Engineer: A helix-borne tyrosine stands out at the site this minibinder faces on bacterial peptide deformylase. The target sequence is: MSLLEIKKAGAPVLKEICAPVERVDARLRKLLDDMAETMYEANGIGIAAPQVGEALRMVVIDIGDGIIELVNPKITFREGSETDSEGCLSVPGIFGEVERAAKVKVEFLDRRGKRKHITAKGLLARCIQHELDHLEGVLFIDVAQSLRKEEEQKS

The 91-residue starting binder is: MTNEEKLEFYLKRIKRFLKRMQENGGSGASHTYYQVTKNLAKNLVRFLREEVGLSNLESILEALDENIEDFSETEQELVRLIIYFIFREEQ

How do they meet?

Analyst: All structures and effects on binding here come from computation, not from measurement. Binder helix 1 lies against that tyrosine, target Y40, and reaches target N43, I45 and D62. Helix 2 covers target I63 to D65 and L123. Each trial alters the parent sequence, the best binder so far.

Engineer: What do L40->Y and Y33->W do to the binder?

Analyst: Predicted affinity decreases. Binder L40 rests on target G64, and Y33 grazes target F95. Glycine exposes the backbone, where a tyrosine ring may fit poorly, but the variant has no reliable placement to confirm this.

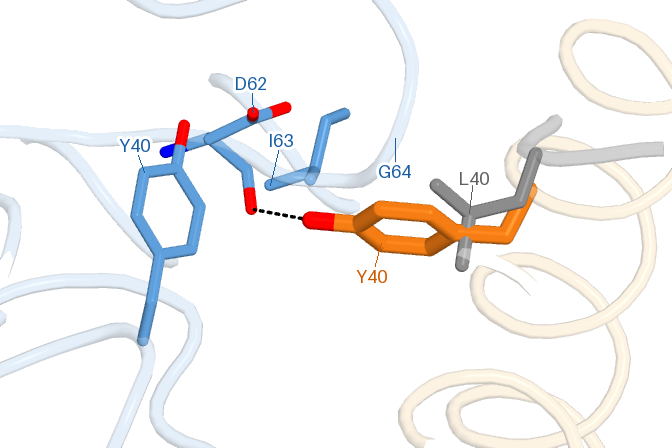
Binder L40->Y, with the old side chain gray, the new one orange, and target Y40, D62, I63 and G64 blue. In every panel, a dashed line is a polar contact in that particular model; some don't hold up in repeat predictions, and the text doesn't count them.

Engineer: And F9->V with Y33->M?

Analyst: The pair ranks worse. It replaces the rings beside target Y40 and F95, but the resulting complex is too uncertain to show which substitution matters.

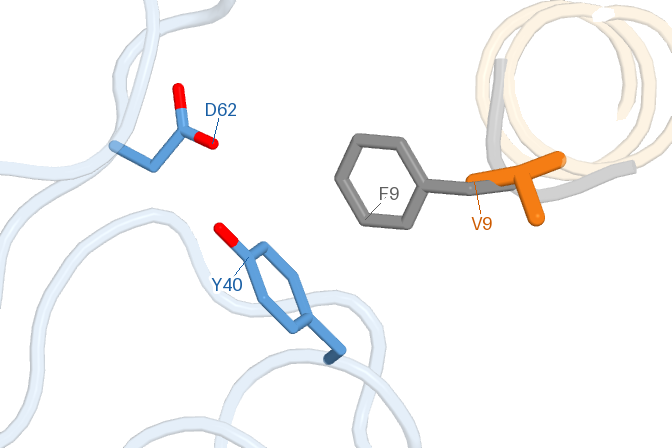
Binder F9->V beside target Y40 and D62.

Engineer: What about T32->R, N39->A and L40->R?

Analyst: They are predicted to diminish binding greatly. Alanine cannot keep binder N39's side-chain hydrogen bond to the target I63 backbone, and long, charged arginines may suit target L123 and G64 poorly. With no dependable pose, this remains inference.

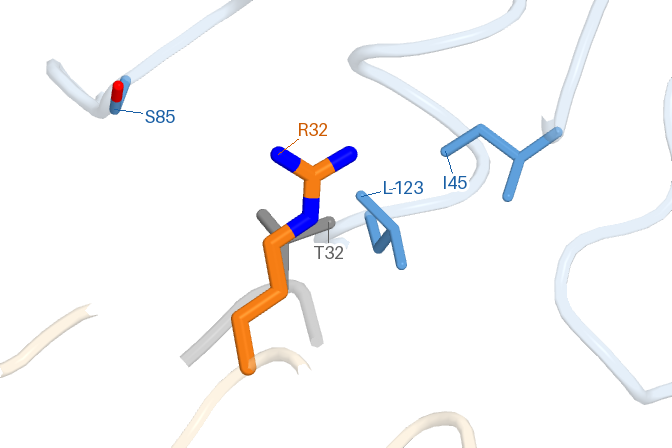
Binder T32->R, overlaid on the parent's pose, near target I45, S85 and L123.

Engineer: How do S27->G, V36->I and N56->R fare?

Analyst: This variant is predicted to bind worse. Binder loop residues S27 and N56 make no lasting target contact, while V36 nestles against target I45 and I63. An extra carbon may crowd that spot, though the new arrangement is unresolved and the loops could contribute.

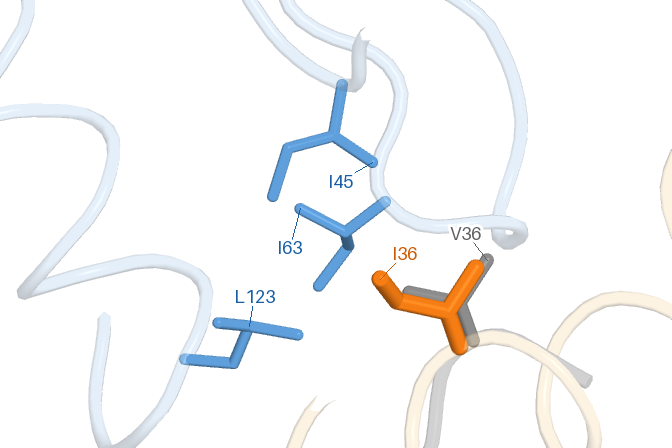
Binder V36->I among target I45, I63 and L123.

Engineer: What follows from F17->P and N39->I?

Analyst: Predicted affinity decreases sharply. Proline removes the ring lying on target I45 and probably disturbs helix 1, while an isoleucine side chain cannot hydrogen-bond to target I63. No trustworthy pose separates those effects.

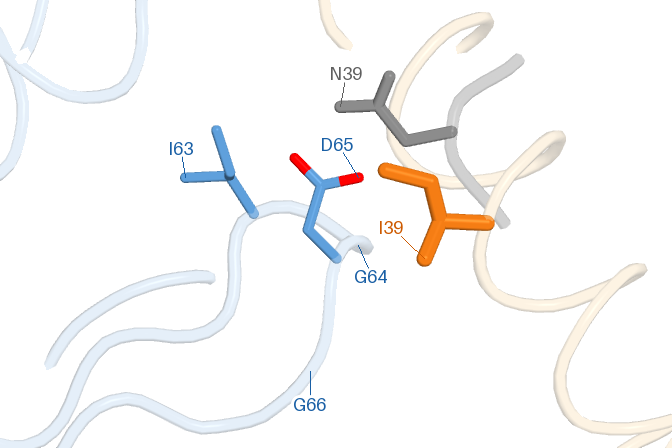
Binder N39->I beside target I63, G64 and D65.

Engineer: And T32->Y with V36->F?

Analyst: That trial ranks far worse. Compact side chains against target L123, I45 and I63 become large rings. Crowding is plausible, although the binder's position is uncertain.

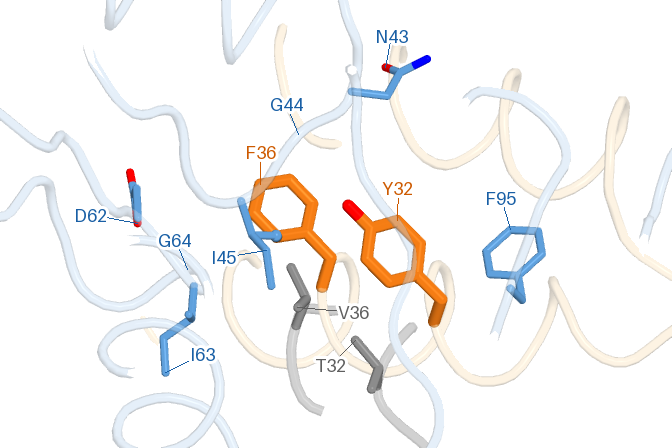
Binder T32->Y and V36->F near target I45, I63 and F95.

Engineer: What happens with R16->V, Y33->W and Q35->K?

Analyst: Predicted affinity is about unchanged, so none is kept. Binder V16 still touches target N43, K35 still meets target L123, and W33 sits more fully on target F95. Binder R20 gains a hydrogen bond to the target N43 backbone, while the binder's own N43 loses its bond to target D65. These changes may offset each other.

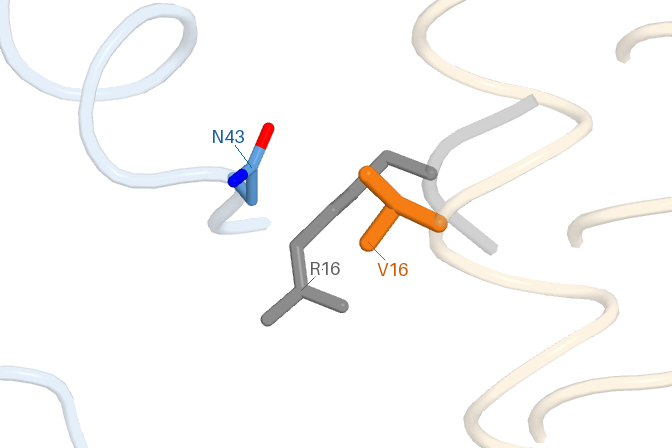
Binder R16->V beside target N43.

Engineer: How about R16->Y and V36->R?

Analyst: The design is predicted to bind far worse. It finds no convincing placement. A charge between hydrophobic target I45 and I63 is a likely cause, but V36->R is not tested alone.

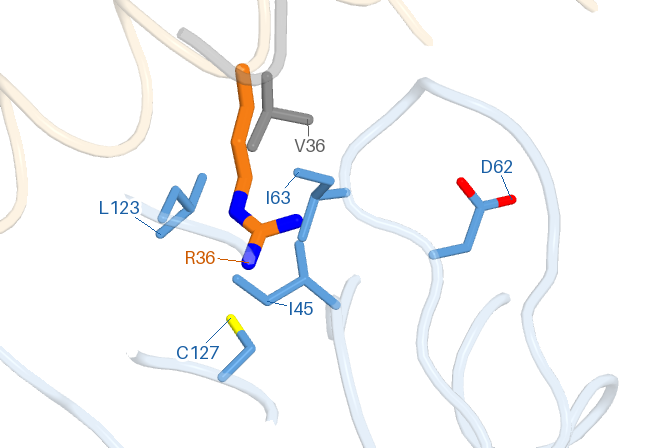
Binder V36->R, overlaid on the parent's pose, near target I45, I63 and L123.

Engineer: And Q35->R with N39->Q?

Analyst: Together they rank far worse. Glutamine retains the amide of binder N39, but its extra length may misalign the bond to the target I63 backbone. Arginine also brings charge beside target L123. The geometry is too doubtful to choose between these readings.

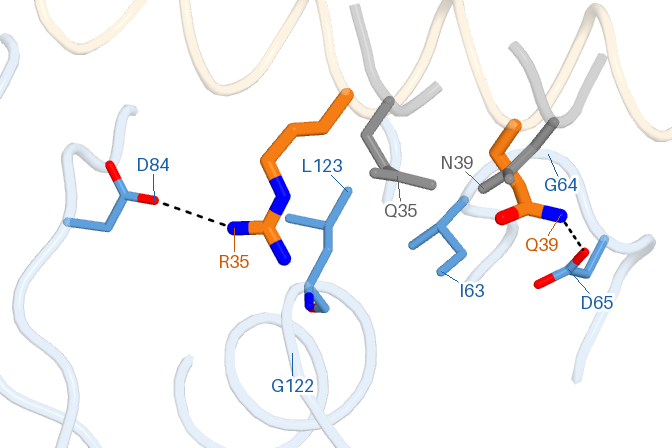
Binder N39->Q and Q35->R near target I63, G64, D65 and L123.

Engineer: What do F9->H, R16->F and N43->M give?

Analyst: Predicted affinity increases, and this becomes the parent sequence. Binder H9 keeps a ring on target Y40, and F16 lies against target N43. Binder M43 gives up hydrogen bonds to target D65 and the G64 backbone, resting against D65 instead. Improved packing may outweigh that loss, but no substitution earns the credit alone.

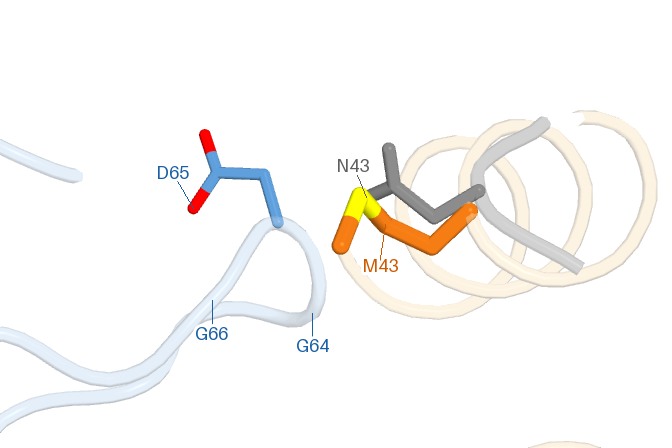
Binder N43->M beside target G64, D65 and G66.

Engineer: From that parent, what about F16->L and F17->K?

Analyst: They are predicted to diminish binding severely. The rings against target N43 and I45 disappear, and no clear pose emerges. Charged lysine is probably a poor partner for the target's nonpolar isoleucine.

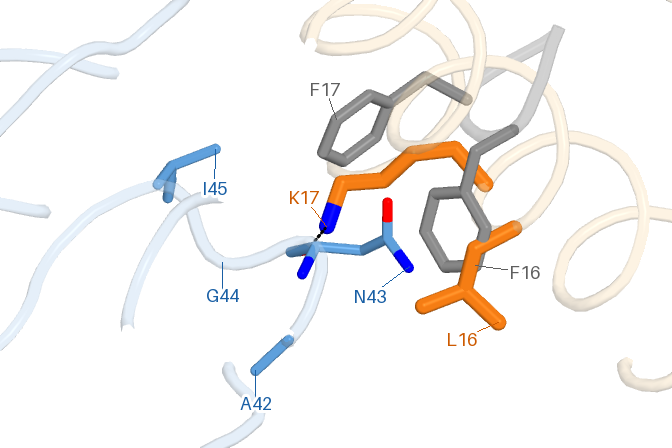
Binder F17->K and F16->L near target N43, G44 and I45.

Engineer: How do Y33->E and Q35->P fare?

Analyst: The variant ranks far worse. Binder position 33 loses its glancing contact with target F95, while P35 brushes target I63 and L123 as Q35 does in this parent. Elsewhere, binder F17 leaves target I45 and binder T32 leaves target L123. Proline may distort helix 2 and so unsettle the wider interface.

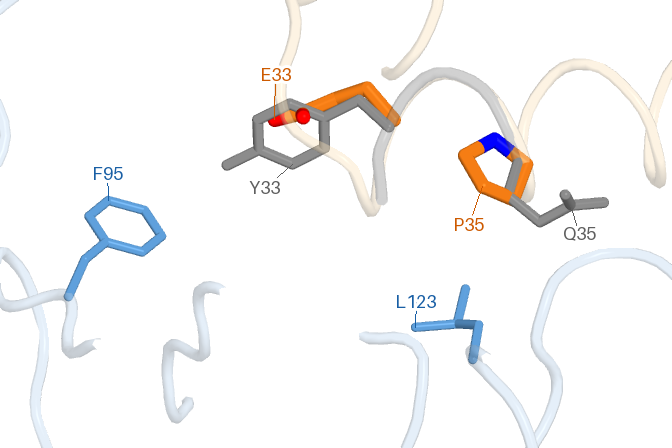
Binder Q35->P and Y33->E near target F95 and L123.

Engineer: And H9->V with H31->K?

Analyst: This pair is predicted to boost binding, and both carry forward. Binder K31 replaces a hydrogen bond to target D84 with a salt bridge, and binder E23 now touches target Q153. Meanwhile, V9 loses target Y40, and binder R13 loses its hydrogen bonds to the backbone of target G44 and D62. Pairing lysine's positive charge with aspartate plausibly outweighs those losses.

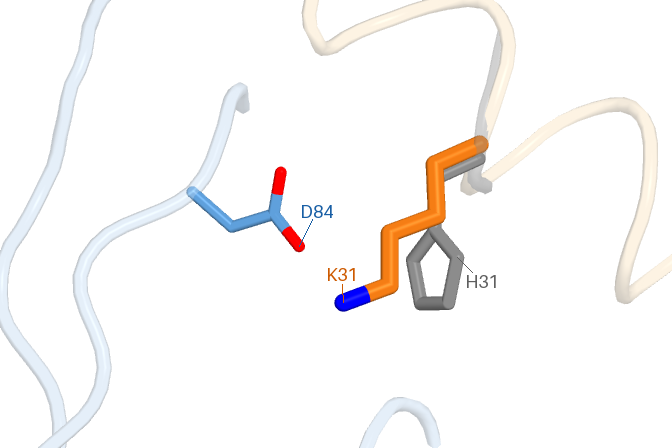
Binder H31->K beside target D84.

Engineer: What happens with V9->H and A41->L?

Analyst: The design ranks better and becomes the parent sequence. Binder H9 regains target Y40, and R13 recovers its bonds to the target backbone, suggesting that a ring here helps seat helix 1. Neither alanine nor leucine at binder position 41 steadily touches the target, so the contacts cannot explain any contribution from it.

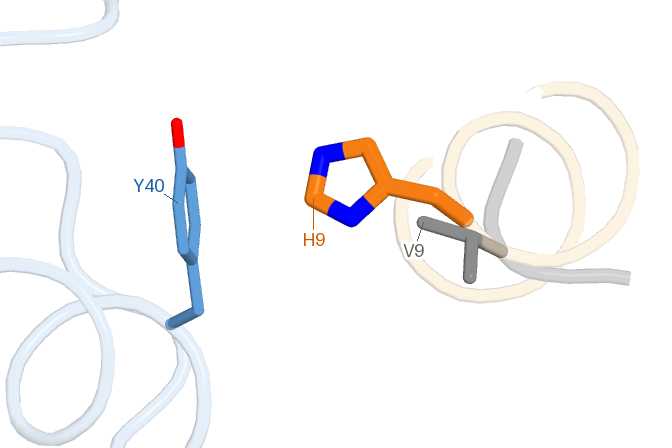
Binder V9->H beside target Y40.

Engineer: How about T32->S and T37->V?

Analyst: Predicted affinity stays about level, and the parent stands. Serine preserves the contact with target L123, so threonine's methyl group seems dispensable. Binder position 37 has no persistent target contact either way.

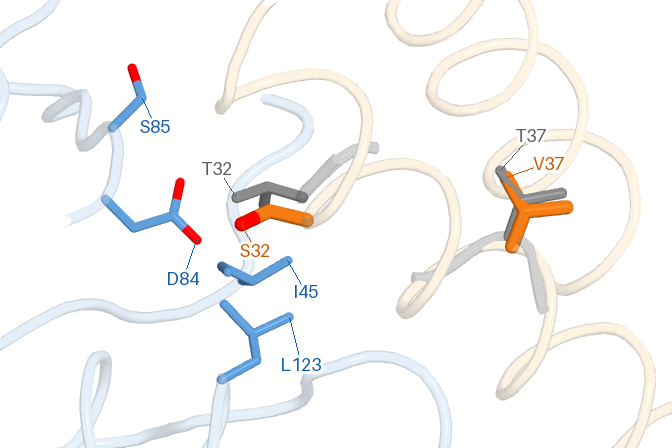
Binder T32->S and T37->V with target I45, D84, S85 and L123.

Engineer: And T32->S with S55->K?

Analyst: It ranks about the same and is not adopted. Binder S32 again meets target L123, and loop position 55 stays off the interface. The salt bridge from binder K31 to target D84 disappears without evident cost, which cautions against crediting it alone for the earlier gain.

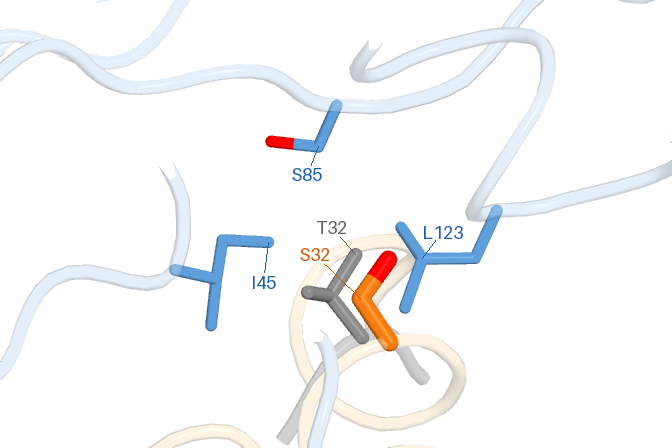
Binder T32->S near target I45, S85 and L123.

Engineer: Which design is best overall?

Analyst: The one carrying F9->H, R16->F, H31->K, A41->L and N43->M. It ranks far better than the start, with a confidently predicted interface. Its sequence is: MTNEEKLEHYLKRIKFFLKRMQENGGSGASKTYYQVTKNLLKMLVRFLREEVGLSNLESILEALDENIEDFSETEQELVRLIIYFIFREEQ

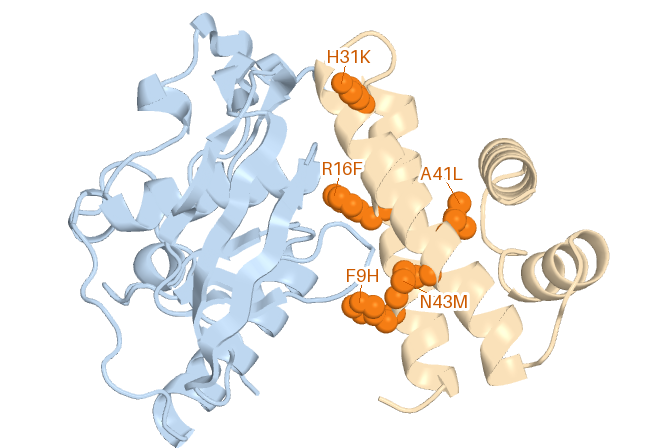
The final complex, with the target pale blue, the binder pale orange and side chains that differ from the start as orange spheres.

Engineer: What does this target want from a binder?

Analyst: On binder helix 1, the predictions favor rings: H9 against target Y40, F16 against target N43 and F17 against target I45. Binder R13 and R20 supply positive charges for target D62 and E150, with R13 also bonding to the target backbone.

On helix 2, they favor lysine at 31 near target D84, a small threonine or serine at 32 against target L123, and valine at 36 against target I45 and I63. Binder N39 hydrogen-bonds to the target I63 backbone, while L40 and M43 cover target G64 and D65.

They disfavor helix prolines, bulky or charged side chains at binder positions 32, 36 and 40, and replacing binder F17 or N39. Because substitutions always come in groups here, each single-position preference is an inference.